# Fitting a minibinder to the helix and strand edge of a GYD domain

This site on the target, a GYD domain-containing protein, poses a mixed chemical problem. A helix exposes leucine and methionine beside charged side chains, while the neighboring strand offers backbone hydrogen bonds flanked by arginines. A binder has to cover the greasy surface without leaving buried polar groups unpaired.

Target sequence: MTTYIMLANWTDKGVHAVKDSPRRLDAAKKALKDMDGEFKSFFLTMGQYDIVAVYEAPDDAVAARFNLQLGMMGNIRTRTLKAFPEAAYREIINSLG

Starting minibinder, 67 residues: GIIIVEVDADDTPLVKADKVLAEIKAVWKANDPEAWILEMNEDGTVTLTFEDKDGNEVVETFTFRRR

The predicted pose of the binder on its target:
Amino acid sequence: MTTYIMLANWTDKGVHAVKDSPRRLDAAKKALKDMDGEFKSFFLTMGQYDIVAVYEAPDDAVAARFNLQLGMMGNIRTRTLKAFPEAAYREIINSLG
Amino acid sequence: GIIIVEVDADDTPLVKADKVLAEIKAVWKANDPEAWILEMNEDGTVTLTFEDKDGNEVVETFTFRRR
Repeated sequence: MTTYIMLANWTDKGVHAVKDSPRRLDAAKKALKDMDGEFKSFFLTMGQYDIVAVYEAPDDAVAARFNLQLGMMGNIRTRTLKAFPEAAYREIINSLG
Repeated sequence: GIIIVEVDADDTPLVKADKVLAEIKAVWKANDPEAWILEMNEDGTVTLTFEDKDGNEVVETFTFRRR
């Protein structure tokens, strides 16, 4: 399992129907679960992004599929980052020369 | 650069996603990047950003074209 961070903003379409946002999230959680992934955290945020979410997926291809499916619905625009939890971060730093 | 993804009029969002994914996998196979940033843009395009093996930034934008 690999960790990803999704940074998202509602599109004009997404904000016009913003009351549907929790239902869209529940659908997104189910879709990710069906791909053997899982949301770990979800935040409504103030500032540059509207939503910050953390999720796990089996590999980069599953994460890409999930993001593409969400984006093609047209309610959010996203920027997705591959992330390393603290233990992996420490291992990476310790491996530097 | 720009990668054109051919779509049909009746392609669902899921079908479009799978078509773009196939192009992303081809880019990954050709470049084998260690890391990447994937962006779903408001205009409907998709942007994949990564560093190639020489350390150069590569930005691939996937744009749809109707068959």

The binder's first helix lies across target Arg65, Leu68 and Met72, and its second strand pairs with target Thr78 and Thr80. All structures here are computed, and every binding outcome is a prediction drawn from them, not a measurement. Each mutant carries edits to the parent sequence, the best binder so far.

## 1. Glu39→Asp + Val46→Trp

Glu39→Asp + Val46→Trp is predicted to destabilize the complex greatly. In the parent sequence, Glu39 forms a salt bridge with target Arg79, and Val46 rests against target Leu68. The mutant cannot be placed reliably. An indole may be too bulky for the valine's space, but the two edits are not separated.

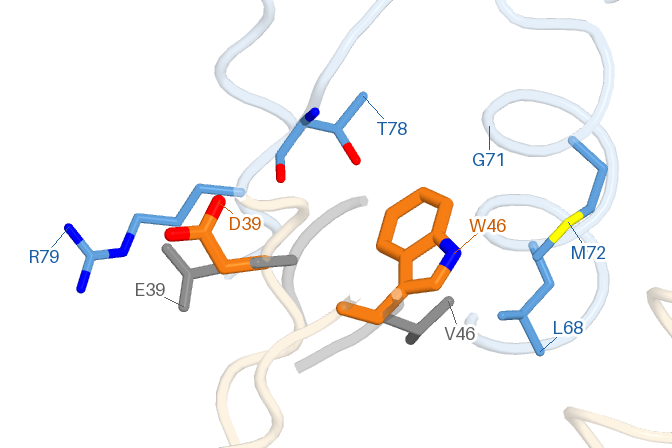
Val46→Trp + Glu39→Asp overlaid on the parent pose, with old side chains gray, new ones orange, and target residues, including Leu68 and Arg79, blue. Only one of the repeated predictions is pictured each time, with dashes for its possible hydrogen bonds; the text goes by what most predictions agree on, which may be fewer bonds.

## 2. Glu39→Tyr + Glu42→His

A large predicted loss follows Glu39→Tyr + Glu42→His. The new rings still touch target Arg79 and Arg77, respectively, but both salt bridges disappear, as does the binder loop's hydrogen bond to the target Asp12 backbone. Contact alone probably cannot replace charge pairing with these arginines.

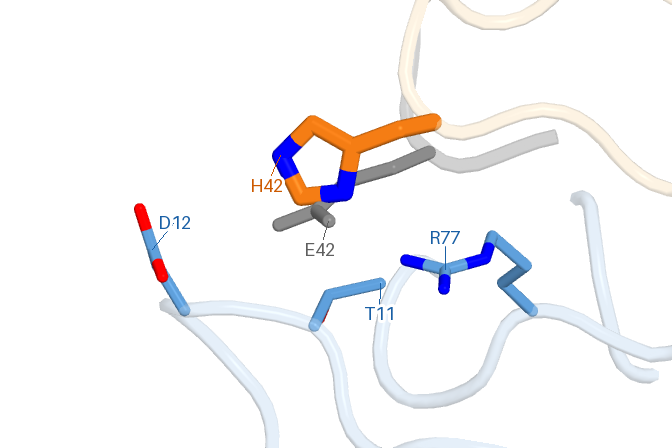
Glu42→His beside target Thr11, Asp12 and Arg77.

## 3. Leu21→Lys + Met40→Gln

Leu21→Lys + Met40→Gln is predicted to weaken binding sharply. Both original side chains cover target Leu68, one from the binder's helix and one from its strand. No dependable pose emerges, plausibly because polar groups now surround that leucine.

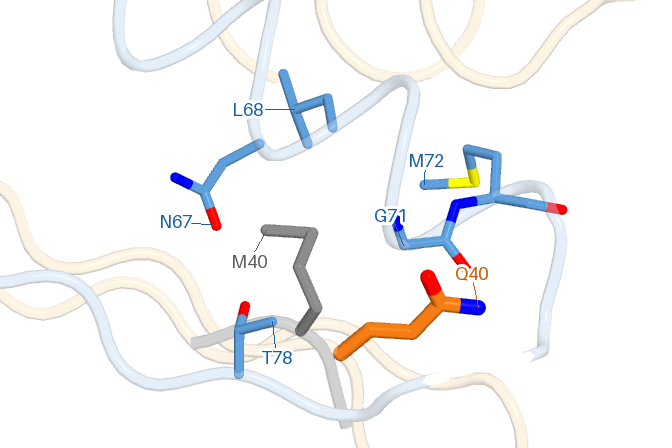
Met40→Gln overlaid on the parent pose near target Asn67, Leu68 and Thr78.

## 4. Glu34→Asp + Glu39→Asp

Glu34→Asp + Glu39→Asp is predicted to stabilize the complex, and both edits enter the parent sequence. Binder loop position 34, previously without a steady contact, now grazes target Lys82. Binder Asp39 keeps the salt bridge to target Arg79, and the shorter acid may cost less to immobilize. Its acceptance here points to Val46→Trp as the likelier problem in mutant 1.

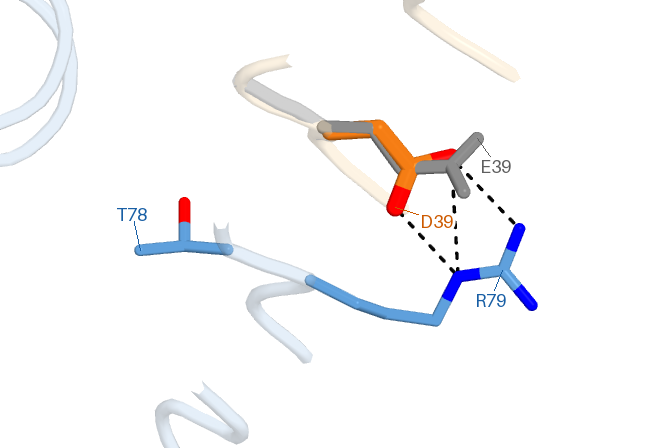
Glu39→Asp with target Thr78 and Arg79.

## 5. Pro13→Leu + Met40→Thr

Pro13→Leu + Met40→Thr gives a predicted gain and is carried forward. Binder Leu13 keeps proline's contacts with target Met72 and Met73 and also reaches Gln69. Binder Thr40 packs less widely than methionine, but preserves the backbone pairing with target Thr78 and adds hydrogen bonds to that residue. Either the added helix coverage or the hydroxyl could account for the gain.

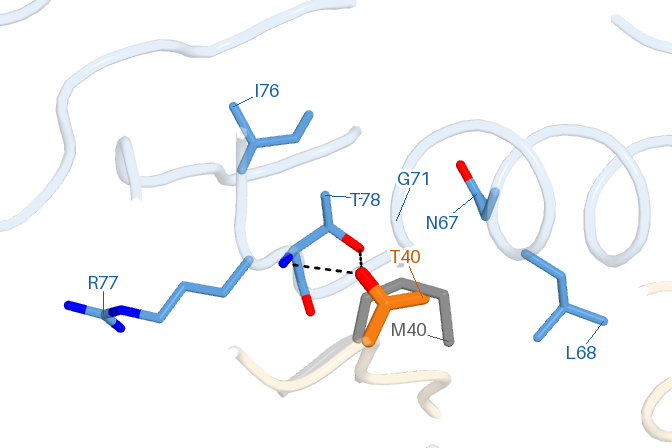
Met40→Thr among target Leu68, Gly71 and Thr78.

## 6. Asp18→Glu + Phe64→Leu

Asp18→Glu + Phe64→Leu is predicted to strengthen binding, and this mutant becomes the parent sequence. Binder Glu18 retains the salt bridge to target Arg65 and, being a methylene longer, also lies against it. Binder Leu64 gives up phenylalanine's contact with target Met72. A better fit to the arginine may outweigh that loss.

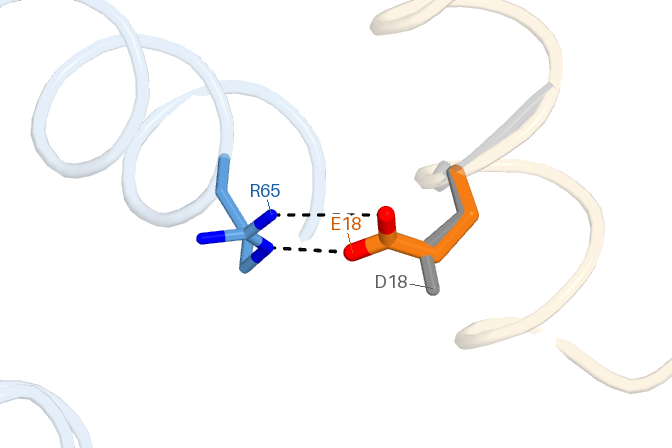
Asp18→Glu facing target Arg65.

## 7. Glu18→Tyr + Ile24→Trp

With Glu18→Tyr + Ile24→Trp, the predicted loss is large. Tyrosine removes the charge that pairs with target Arg65, and tryptophan adds bulk where isoleucine meets target Leu68. Either could disrupt docking of the helix, though the mutant's placement is too uncertain to tell.

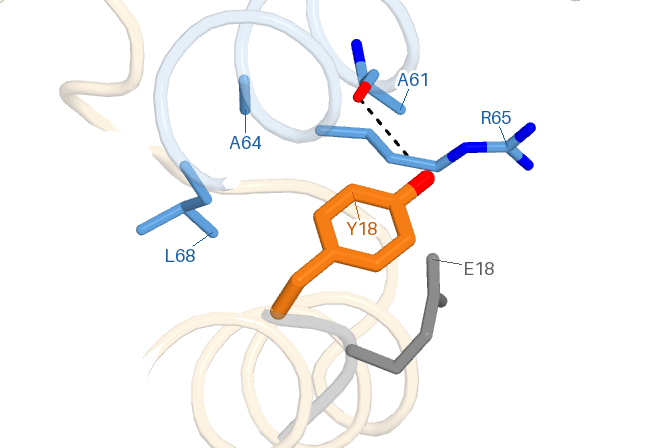
Glu18→Tyr near target Ala61, Arg65 and Leu68.

## 8. Val20→Asp + Ile24→Val

Val20→Asp + Ile24→Val is predicted to destabilize the complex severely. In the parent sequence, Val20 spans target Leu68 and Met72, and Ile24 also meets that leucine. The mutant finds no convincing pose. Burying a carboxylate on this patch is probably costly, and trimming the isoleucine may loosen the packing further.

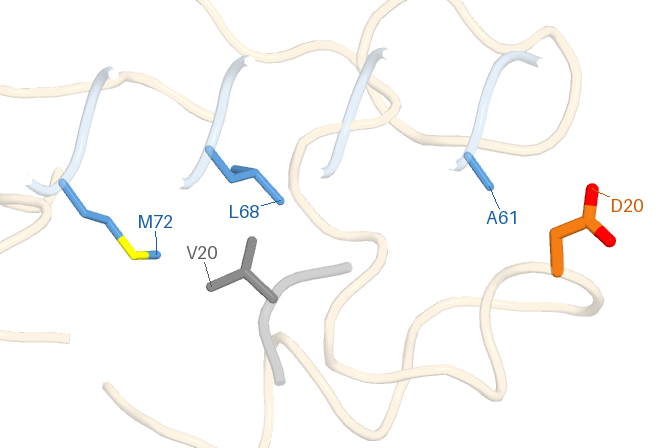
Val20→Asp overlaid on the parent pose, with target Ala61, Leu68 and Met72.

## 9. Lys16→Ala + Leu38→Ile

Lys16→Ala + Leu38→Ile brings a large predicted loss. Yet binder position 16 still touches target Met72, and position 38 keeps its contact with target Ala64 and backbone bond to Thr80. Binder Leu13 slips off target Gln69, but the contacts do not explain so large an effect.

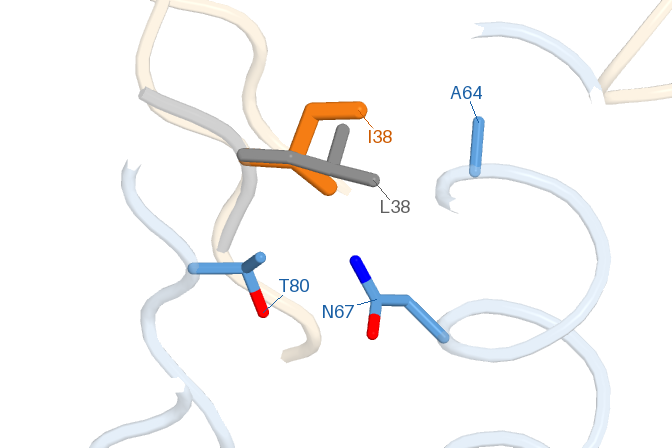
Leu38→Ile beside target Ala64, Asn67 and Thr80.

## 10. Leu21→Arg + Leu64→Met

Leu21→Arg + Leu64→Met is predicted to weaken binding greatly. Binder Leu21 lies against target Arg65, whereas binder Leu64 has no steady partner. Repulsion between arginines is a reasonable suspicion, although there is no trustworthy pose to check it against.

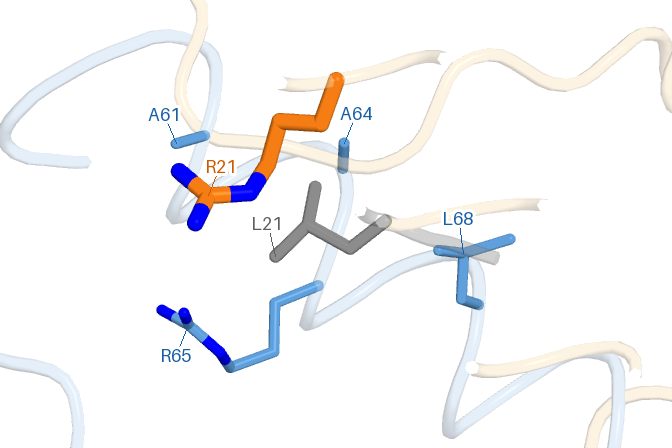
Leu21→Arg overlaid on the parent pose near target Arg65 and Leu68.

## 11. Asn31→Asp + Thr40→Phe

For Asn31→Asp + Thr40→Phe, the prediction is a steep loss. Binder position 31 has no steady target contact either way. Binder Thr40 sits against target Asn67 and Gly71 in the current parent sequence; phenylalanine covers target Leu68, Gly71 and Met72. Backbone pairing with target Thr78 survives, but the hydroxyl's bonds vanish and binder Ile24 leaves target Leu68. The ring's packing apparently does not compensate.

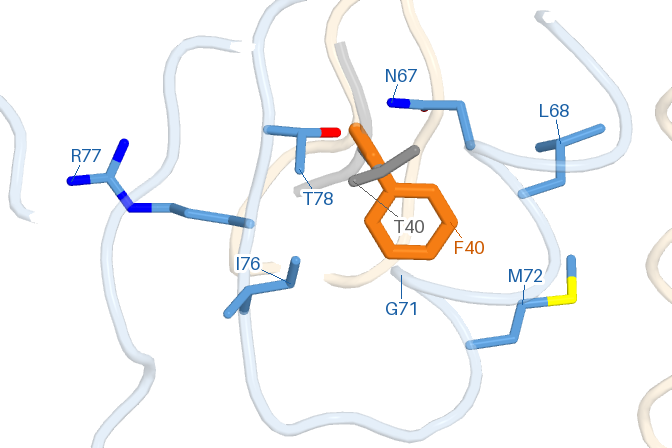
Thr40→Phe among target Leu68, Gly71, Met72 and Thr78.

## 12. Leu21→Met + Leu64→Phe

Leu21→Met + Leu64→Phe is predicted to destabilize the complex substantially. Binder Met21 reaches beyond target Arg65 to Ala61, Ala64 and Leu68, and the restored phenylalanine regains target Met72. These added contacts leave the loss unexplained: touching more of the target need not mean fitting it better.

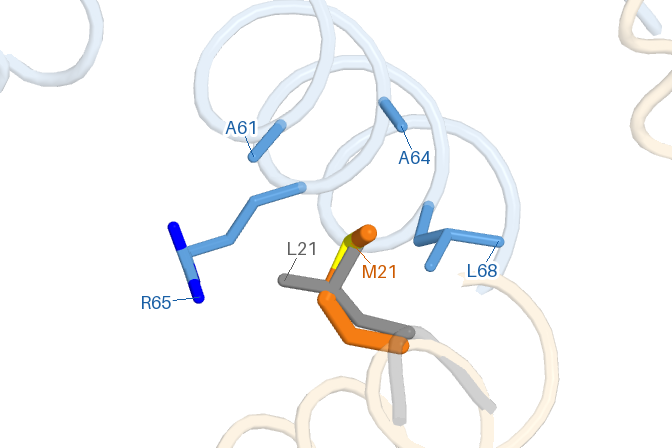
Leu21→Met with target Ala61, Ala64, Arg65 and Leu68.

## 13. Glu18→Gln + Asn41→Tyr

A large predicted loss accompanies Glu18→Gln + Asn41→Tyr. Binder Gln18 loses both the salt bridge and the packing with target Arg65. Binder Tyr41, like the asparagine, only brushes target Arg77, and now Gly71 too. Since glutamine is close to glutamate in size, the missing charge is a likely contributor.

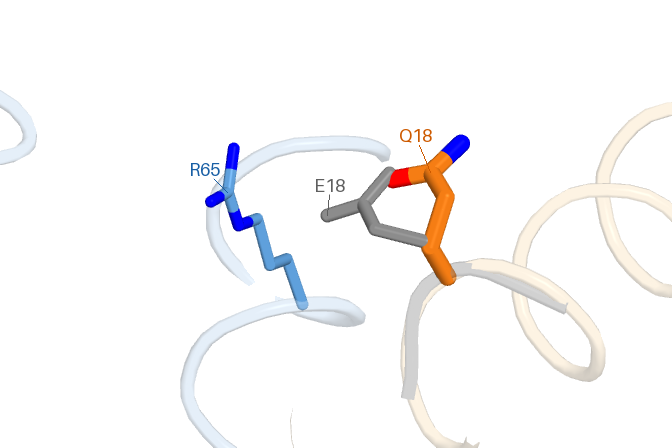
Glu18→Gln near target Arg65.

## 14. Lys25→Gly + Thr40→Val

Lys25→Gly + Thr40→Val is predicted to weaken binding sharply. Removing the lysine relieves a like-charge approach to target Arg65, but glycine may loosen the binder's helix. Valine, shaped like threonine without the hydroxyl, touches target Gly71 and Met72 but loses all hydrogen bonding to Thr78, including the backbone pairing.

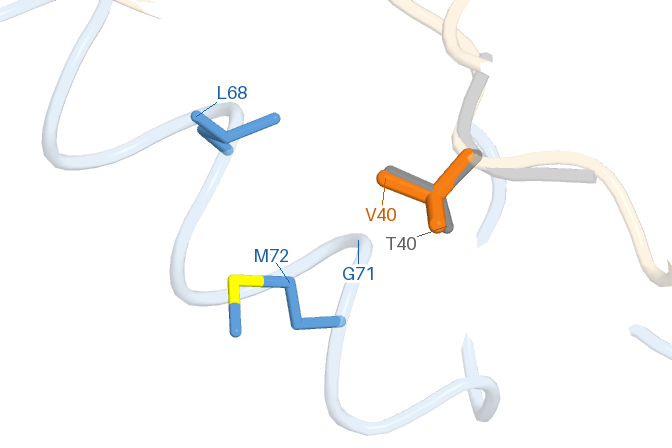
Thr40→Val near target Leu68, Gly71 and Met72, with the parent binder overlaid on the mutant pose.

## 15. Ala17→Arg + Ile24→Phe

Ala17→Arg + Ile24→Phe produces a heavy predicted loss. In the parent sequence, Ala17 contacts target Met72 and Ile24 contacts target Leu68. The mutant has no reliable docking arrangement, perhaps because larger side chains crowd the space between the helices.

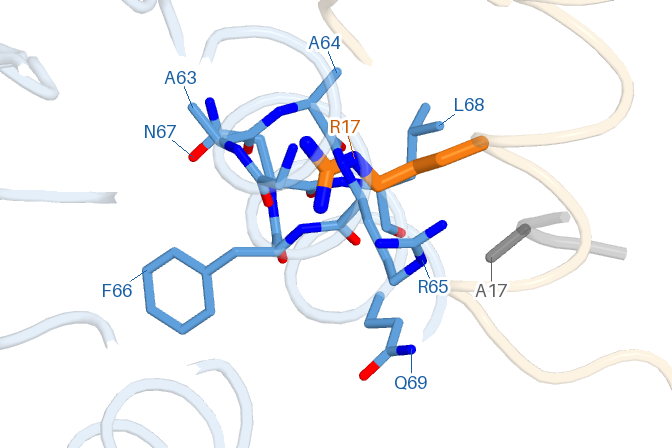
Ala17→Arg overlaid on the parent pose, along target residues Val62 through Gln69.

## 16. Ile24→Phe + Trp36→Glu

Ile24→Phe + Trp36→Glu is predicted to destabilize the complex greatly. Binder Trp36 lies against target Tyr4 and Asp60 and hydrogen-bonds to the latter, so glutamate would put acid beside acid. The pose is uncertain, however, and phenylalanine near target Leu68, shared with mutant 15, could also be responsible.

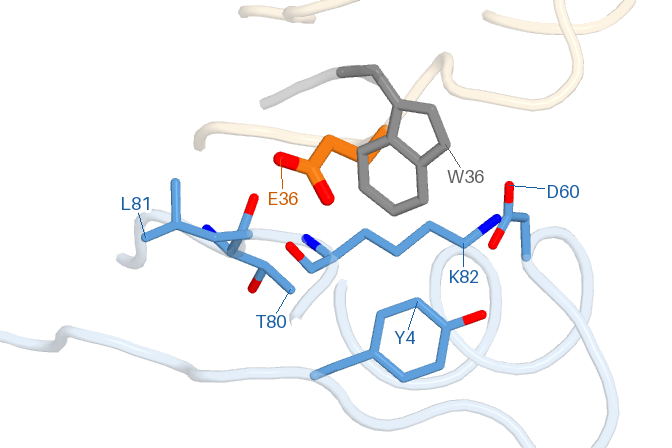
Trp36→Glu overlaid on the parent pose near target Tyr4, Asp60 and Lys82.

## What the target asks of a binder

The best design is mutant 6, a large predicted gain over the start. It carries Pro13→Leu + Asp18→Glu + Glu34→Asp + Glu39→Asp + Met40→Thr + Phe64→Leu.

Final sequence: GIIIVEVDADDTLLVKAEKVLAEIKAVWKANDPDAWILDTNEDGTVTLTFEDKDGNEVVETFTLRRR

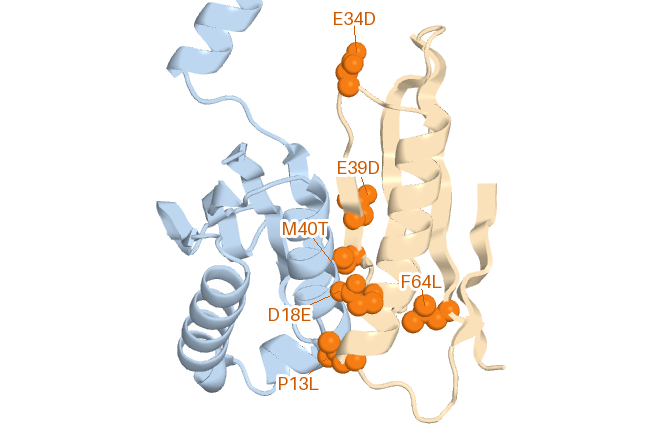
The final complex, with the target pale blue, the binder pale orange, and side chains that differ from the start as orange spheres.

Because the edits come in pairs, preferences at single positions remain inferences. Against target Leu68, Met72 and Met73, the predictions favor modest aliphatic side chains: binder Leu13, Ala17, Val20, Ile24 and Val46. Target Arg65 appears best served by an acid that can lie along it, binder Glu18, with Leu21 beside it.

Along the strand edge, they favor backbone pairing from binder Leu38 and Thr40 to target Thr80 and Thr78, reinforced by the threonine hydroxyl, and an acid at binder position 39 facing target Arg79. In the flanking binder loops, the best design retains Trp36 against target Tyr4 and Asp60, and Glu42 at the target Asp12 backbone.

The predictions argue against charge at binder positions 20 and 21, extra bulk at 17, 24 and 46, neutralizing the acids at 18, 39 and 42, and trading Thr40 for valine or phenylalanine. Overall, they favor compact hydrophobic packing bordered by matched polar partners.